# Fitting a nanobody to the biotin carrier protein MADF

On a surface loop of MADF, a bacterial biotin carrier protein, sits a glutamine that offers a partner hydrogen bonds from both its side chain and its backbone. The nanobody in this series was modelled against that glutamine and the prolines and charged residues around it. All structures and outcomes here are computed predictions that have not been tested in the lab.

The target: MSEIKARMPGKIDEIKVKVGDAVKKDQQVVIMEAMKMKTPLPAPADGTVKEIKVEVGQRVSSGDLLVVIE

The starting nanobody: EVQLVESGGGVVQPGGSLRLSCAASGFSIRDRLMYWYRQAAGIERELIASIDSVGSTMYVKSVKGRFTISRDNSENTMYLQMNSLRAEDTGLYYCATVEVDYDDYDELYHWGQGTLVTVSS

Here is the predicted structure of the unmutated complex.
Amino acid sequence: MSEIKARMPGKIDEIKVKVGDAVKKDQQVVIMEAMKMKTPLPAPADGTVKEIKVEVGQRVSSGDLLVVIE
Amino acid sequence: EVQLVESGGGVVQPGGSLRLSCAASGFSIRDRLMYWYRQAAGIERELIASIDSVGSTMYVKSVKGRFTISRDNSENTMYLQMNSLRAEDTGLYYCATVEVDYDDYDELYHWGQGTLVTVSS
Repeated sequence: MSEIKARMPGKIDEIKVKVGDAVKKDQQVVIMEAMKMKTPLPAPADGTVKEIKVEVGQRVSSGDLLVVIE
Repeated sequence: EVQLVESGGGVVQPGGSLRLSCAASGFSIRDRLMYWYRQAAGIERELIASIDSVGSTMYVKSVKGRFTISRDNSENTMYLQMNSLRAEDTGLYYCATVEVDYDDYDELYHWGQGTLVTVSS
């Protein structure tokens, strides 16, 4: 089980996956915007998207859980 | 040893096109999240495009529709096709890859030396 967390405050710009999707390590899962810079957040390992805890446009804080991959 | 070498930069008129290359060694680009950054004089590097392990791409607003990232797995080389170039696109262009250390939350970037693009009238 792997987790994708925000590493800094920002806004969710894009969510590229849905619950149930298979993902591969280094596949872009979420695109964040922080300090006017886009930051892709990749899957840390192969797996299946179990849960997406955020929406496009949502502001998040450092450490917030965004996506759960099992 | 991971190495990245950019090439293809040069001087071009506004509205022109260039194709940048990023030759990789020491790893396979097929399985990695790969980035293009650019750095204008006096400004921090900015991410402009990425391509991930499944071929999905991302572009920042300032280049979307004008730049295309791609890769050739048989040549282990990533490309950036730059069309409709503007003076604001002038800068040093770097390719990069990152290793994510999940346990430490550290990102380890590997950078090339950069290739210079100058857009001038």

Numbering runs sequentially along each chain and follows no antibody scheme. At the start, the binder's CDR1 and CDR2 loops met the target's K24–Q28 loop, which ends in that glutamine, while binder residues Y35, L47 and M58 rested on target P40. Every mutation was made in the binder, on the best design so far.

## 1. R32->K and L33->N

Compared with the start, R32->K with L33->N was predicted to reduce affinity sharply. In CDR1, R32 had formed a salt bridge with target D26, and L33 had lain against target D26, Q28 and P42. The mutant could not be placed reliably. Lysine kept the charge, so the loss of leucine's nonpolar surface was the likelier cause, though neither change was isolated.

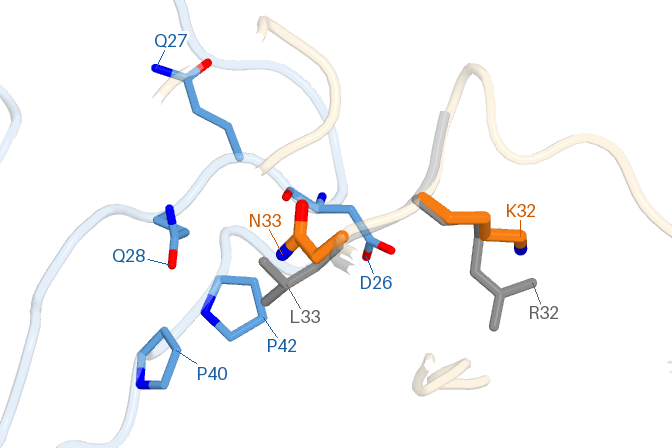
R32->K and L33->N laid onto the earlier pose near target D26, Q28 and P42, with old side chains gray, new ones orange and target residues blue. The close-ups each come from a single predicted structure, whose polar contacts are dashed; some don't hold up in repeat predictions, and the text doesn't count them.

## 2. S56->D and L108->T

Once S56->D and L108->T were made, the binder was expected to grip more tightly than the start. In CDR2, D56 kept serine's backbone hydrogen bond to target Q28 and added a salt bridge with target K16. Position 108 in CDR3 had no lasting contact before or after, although neighboring E107 now touched target R7. The new charge pair was a plausible, unproven source of the gain. Both mutations were carried forward.

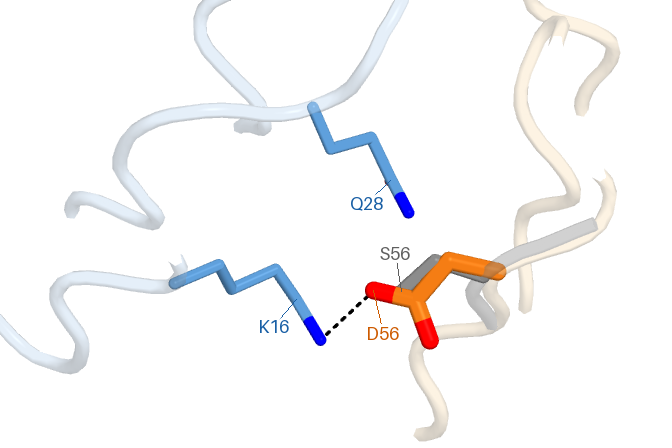
S56->D beside target K16 and Q28.

## 3. S53->R and M58->W

Under S53->R and M58->W, predicted binding was far worse. In CDR2, S53 had hydrogen-bonded to the backbone of target K25, D26 and Q27, while M58 had leaned on target I31, K38 and P40. No convincing complex emerged, and either larger side chain could have crowded this close fit.

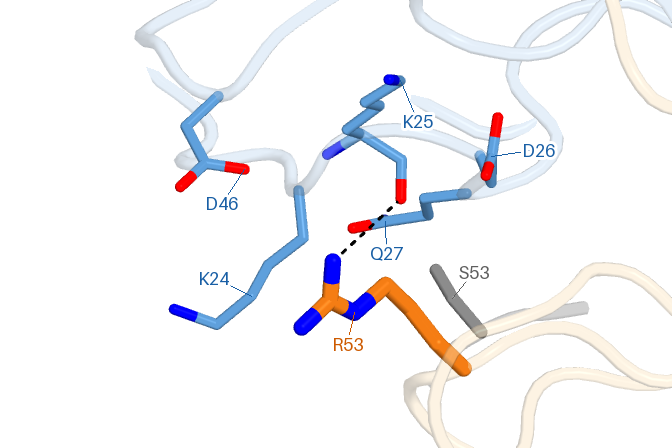
S53->R beside target K24 to Q27 and D46.

## 4. Y102->E

The computed effect of Y102->E was unfavorable for binding. This CDR3 tyrosine had only grazed target P44, and glutamate found no stable partner. Binder V100 gained contact with target P44, and binder Y105 with target M1 and S2, so the contacts did not readily explain the decline.

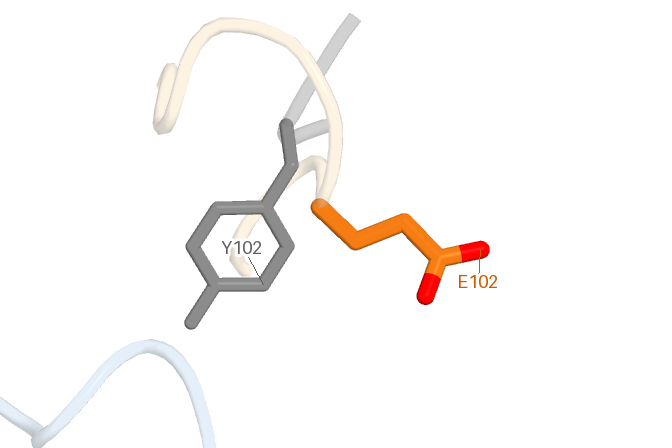
Y102->E, with the old binder laid onto the new pose and no target residue close enough to draw.

## 5. Y102->L

After Y102->L, modelled binding was reduced. Leucine settled against target P44 and A45, and binder Y105 added hydrogen bonds to target E3 and R7. The loss had no obvious source, a reminder that extra contacts need not make a better design.

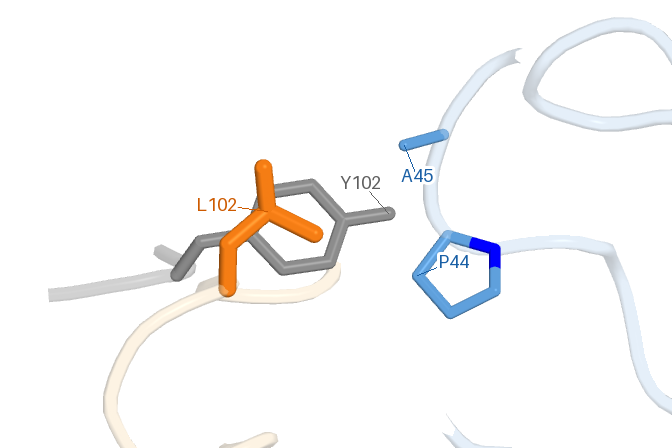
Y102->L near target P44 and A45, with the old binder laid onto the new pose.

## 6. D52->Y and S53->N

Compared with the best design so far, D52->Y with S53->N was predicted to lower affinity greatly. Binder D52 had nestled against target Q27 and Q28 and bonded to the latter's backbone, while binder S53 held the same loop. The mutant's position was uncertain. Both replacements can form hydrogen bonds, but perhaps needed more room than the loop allowed.

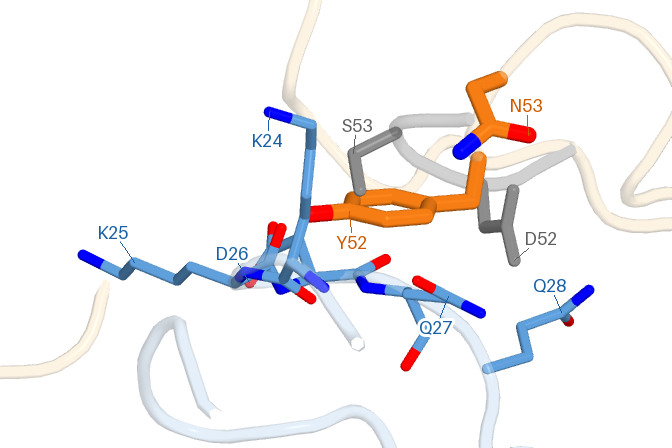
D52->Y and S53->N laid onto the earlier pose beside target K24 to Q28.

## 7. S50->Y

With S50->Y in place, the binder was expected to hold the target much more loosely. This CDR2 serine had hydrogen-bonded to target Q28, and tyrosine left no dependable binding arrangement. Both carry a hydroxyl, but the ring probably pushed it too far out and crowded the interface.

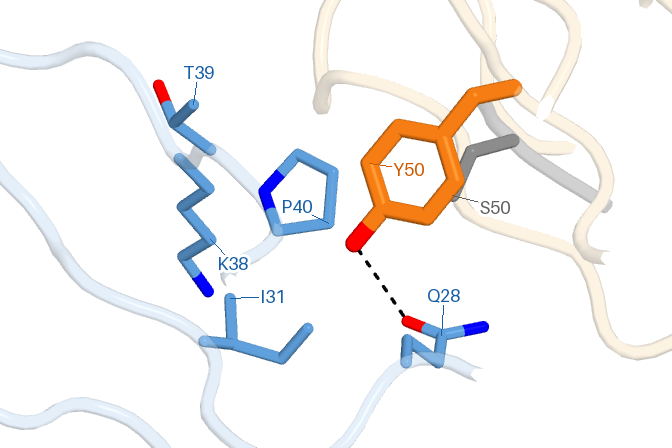
S50->Y among target Q28, I31, K38 and P40.

## 8. L33->D and S53->V

Under L33->D and S53->V, computed binding was much poorer, with no trustworthy placement. Aspartate brought charge to where L33 had covered target P42, close to the already acidic target D26. Valine lacked the hydroxyl that S53 had offered the target's backbone. Either change might have been enough.

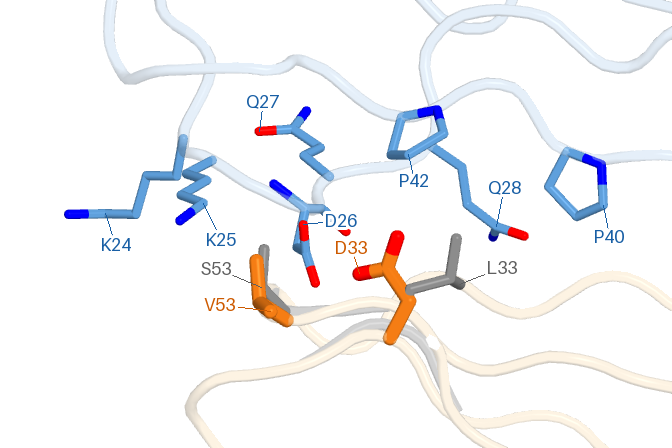
L33->D and S53->V laid onto the earlier pose near target K24 to Q28, P40 and P42.

## 9. Y102->D

The predicted effect of Y102->D was favorable for binding. Where tyrosine had brushed target P44, aspartate sat against it and hydrogen-bonded to target S2. Binder V100 gained contact with target P42 and P44, and binder Y105 with target I4. In exchange, binder L33 let go of target D26, and binder E107 lost a salt bridge with target R7.

Since glutamate and leucine had both fared worse, neither charge nor packing alone seemed sufficient. A short side chain able to accept a hydrogen bond may have seated CDR3 better. The mutation was kept.

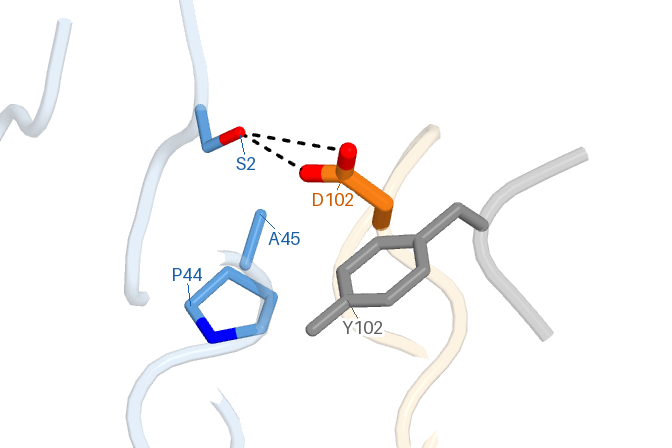
Y102->D near target S2, P44 and A45, with the old binder laid onto the new pose.

## 10. D31->Y and D52->Y

After D31->Y and D52->Y, modelled binding fell steeply, and the complex was poorly defined. D31 in CDR1 had only skimmed target K25 and D26, whereas D52 had fitted closely against target Q27 and Q28. That made bulk at position 52 the stronger suspect.

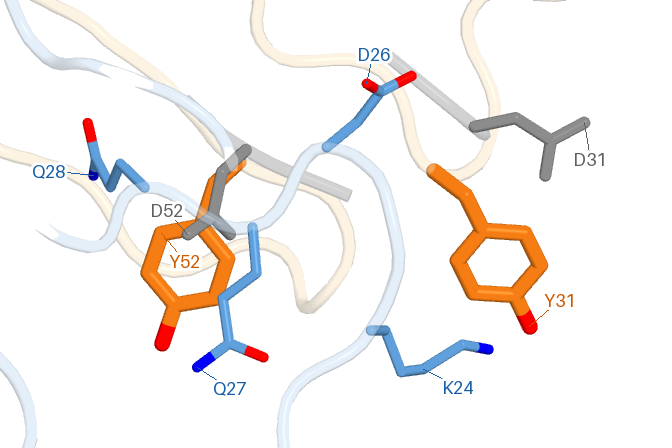
D31->Y and D52->Y laid onto the earlier pose near target K24, D26, Q27 and Q28.

## 11. S53->P and Y105->F

Together, S53->P and Y105->F were predicted to weaken affinity severely. Proline, with neither a hydroxyl nor a backbone NH, still touched target D26 but lost serine's hydrogen bonds. In CDR3, Y105 had lain among target I4, K5, R7, P42 and P44, bonding to the backbone of P42. Phenylalanine made no lasting contact, and binder V100 and D102 also lost interactions. Missing hydrogen bonds may have loosened both loops.

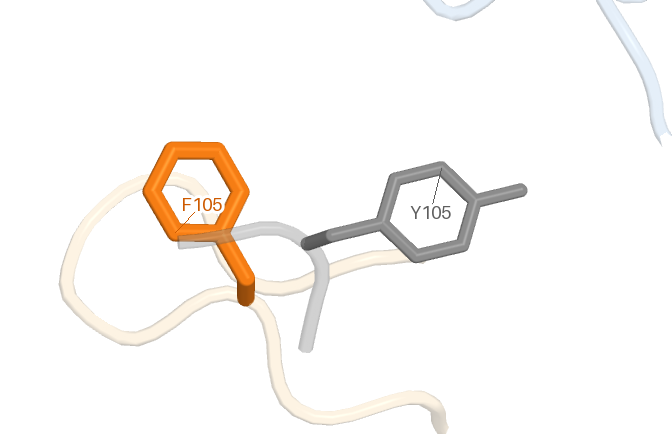
Y105->F, with the old binder laid onto the new pose and no target residue close enough to draw.

## 12. V98->W and Y105->R

Once V98->W and Y105->R were made, the expected grip was far looser, and no clear complex formed. Tryptophan may have been too large where V98, in CDR3, had met target P42. Arginine replaced the well-surrounded ring of Y105 with a positive charge that target K5 and R7 could repel.

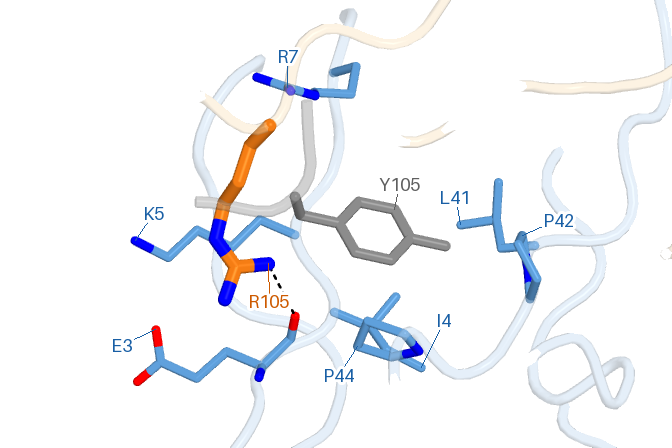
Y105->R among target I4, K5, R7, P42 and P44.

## 13. L33->D and D52->F

Under L33->D and D52->F, predicted binding was far worse, with no reliable fit. L33 had covered target Q28, P40 and P42, and D52 had bonded to the target's backbone at Q28. The pair seemed mismatched at both sites, setting a charge against prolines and a nonpolar ring against a polar loop.

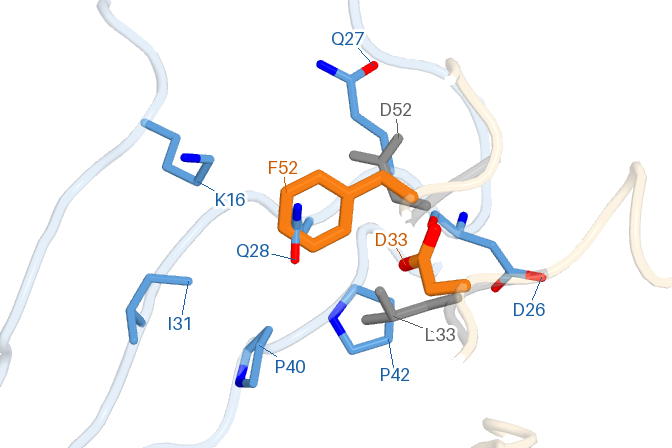
L33->D and D52->F laid onto the earlier pose near target Q27, Q28, P40 and P42.

## 14. S53->K and V100->M

The computed effect of S53->K with V100->M was strongly unfavorable for binding. S53 had held the backbone of target K25 to Q27, and V100 had rested on target P42 and P44. The mutant found no settled position, perhaps because long, flexible side chains could not reproduce those compact contacts.

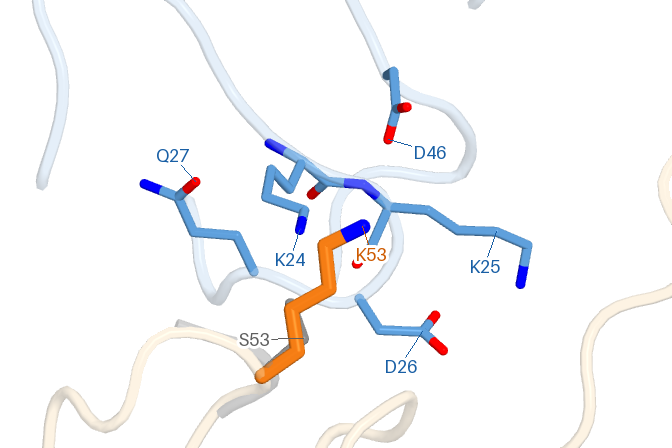
S53->K laid onto the earlier pose near target K24 to Q27 and D46.

## 15. D52->S and D56->G

After D52->S and D56->G, modelled binding dropped sharply, and the binder's placement was unclear. Glycine could not keep the salt bridge from D56 to target K16, and serine may have been too short to replace D52 against target Q27 and Q28. Trimming CDR2 evidently carried risks too.

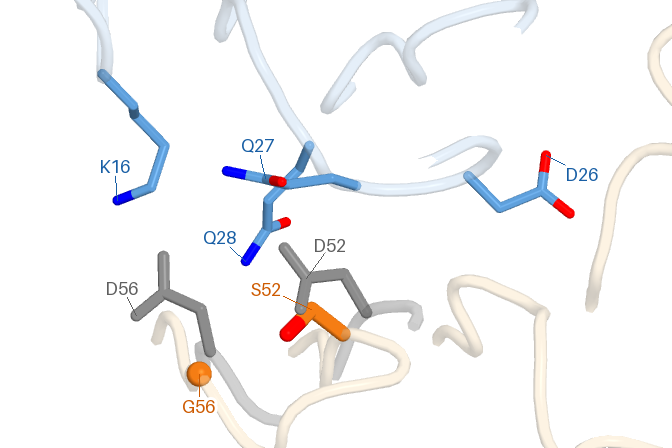
D52->S and D56->G laid onto the earlier pose near target K16 and D26 to Q28.

## 16. L33->S

On its own, L33->S was predicted to reduce affinity drastically. Leucine had spanned target Q28, P40 and P42, and serine yielded no credible complex. Together with the asparagine and aspartate designs, this suggested that the prolines needed a substantial nonpolar partner here.

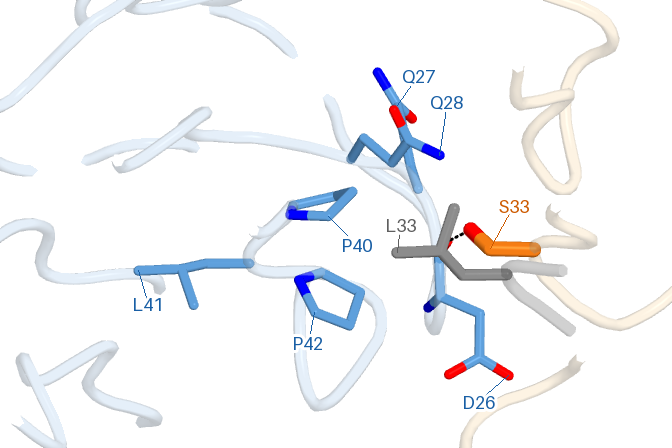
L33->S near target Q28, P40 and P42.

## 17. D31->R and E107->L

With D31->R and E107->L, the binder was expected to grip more tightly than the best design so far. R31, like aspartate, only skimmed target K25 and D26. In CDR3, L107 kept glutamate's contact with target R7 and also reached target P42, while binder M58 shifted from target P40 to I31. Covering more proline surface may have helped, though a contribution from R31 could not be excluded. Both were carried forward.

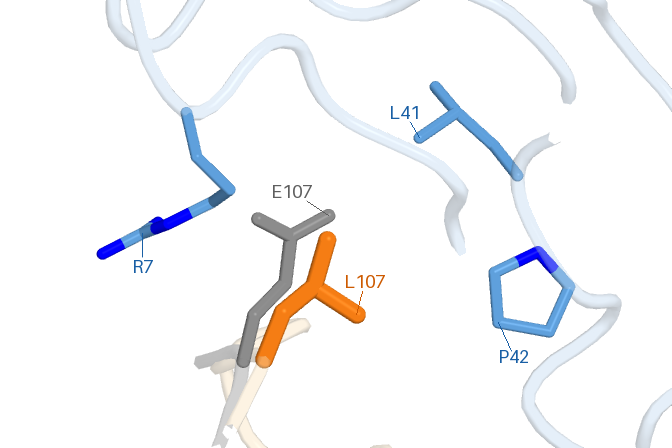
E107->L beside target R7, L41 and P42.

## 18. R30->S

Under R30->S, predicted binding was essentially unaffected. Neither residue at this CDR1 position made a persistent contact with the target, which probably explained the tolerance. The mutation was not kept.

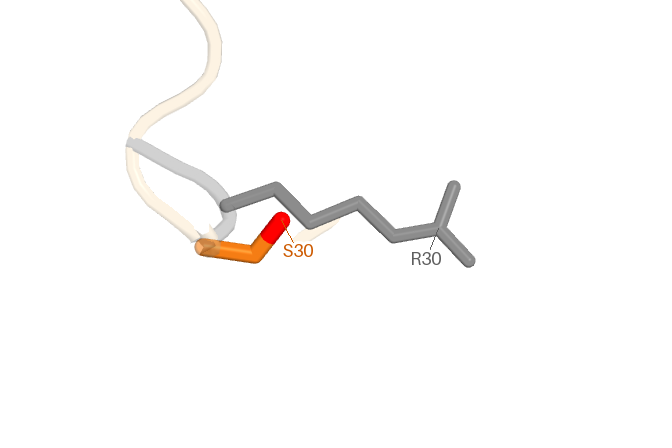
R30->S, with no target residue close enough to draw.

## What MADF wants from a binder

Design 17 was the best overall, combining D31->R, S56->D, Y102->D, E107->L and L108->T. Its predicted binding was far better than the start's, and its interface was modelled with confidence.

The final nanobody: EVQLVESGGGVVQPGGSLRLSCAASGFSIRRRLMYWYRQAAGIERELIASIDSVGDTMYVKSVKGRFTISRDNSENTMYLQMNSLRAEDTGLYYCATVEVDDDDYDLTYHWGQGTLVTVSS

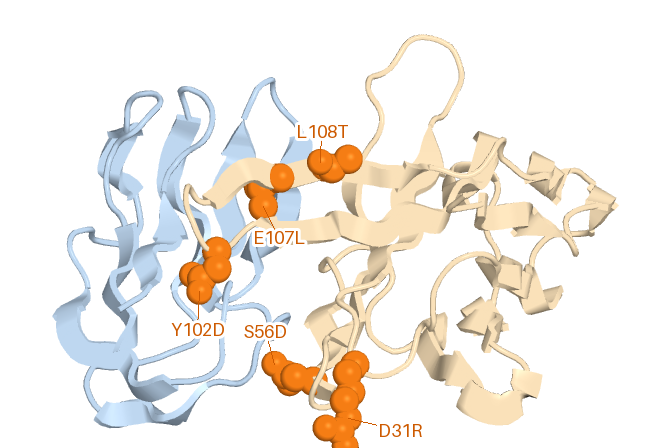
The final complex, with the target pale blue, the binder pale orange and side chains that differ from the start as orange spheres.

Against the target's K24–Q28 loop, the predictions favored compact hydrogen-bonding residues in CDR2: S50, D52 and S53, with D56 supplying a negative charge for target K16. Over target P40, P42 and P44 they favored nonpolar surface, provided by binder L33, V98, V100 and L107, with support from Y35 and L47. In CDR3, they favored a short aspartate at 102 to meet target S2, and a tyrosine at 105 that could both pack and hydrogen-bond.

The predictions argued against bulk at binder positions 50, 52 and 53, polar residues at 33, glutamate or leucine at 102, and replacing Y105. The evidence was most direct at 33, 50 and 102, where single mutations were compared, while the other preferences rested on paired mutations and modelled contacts.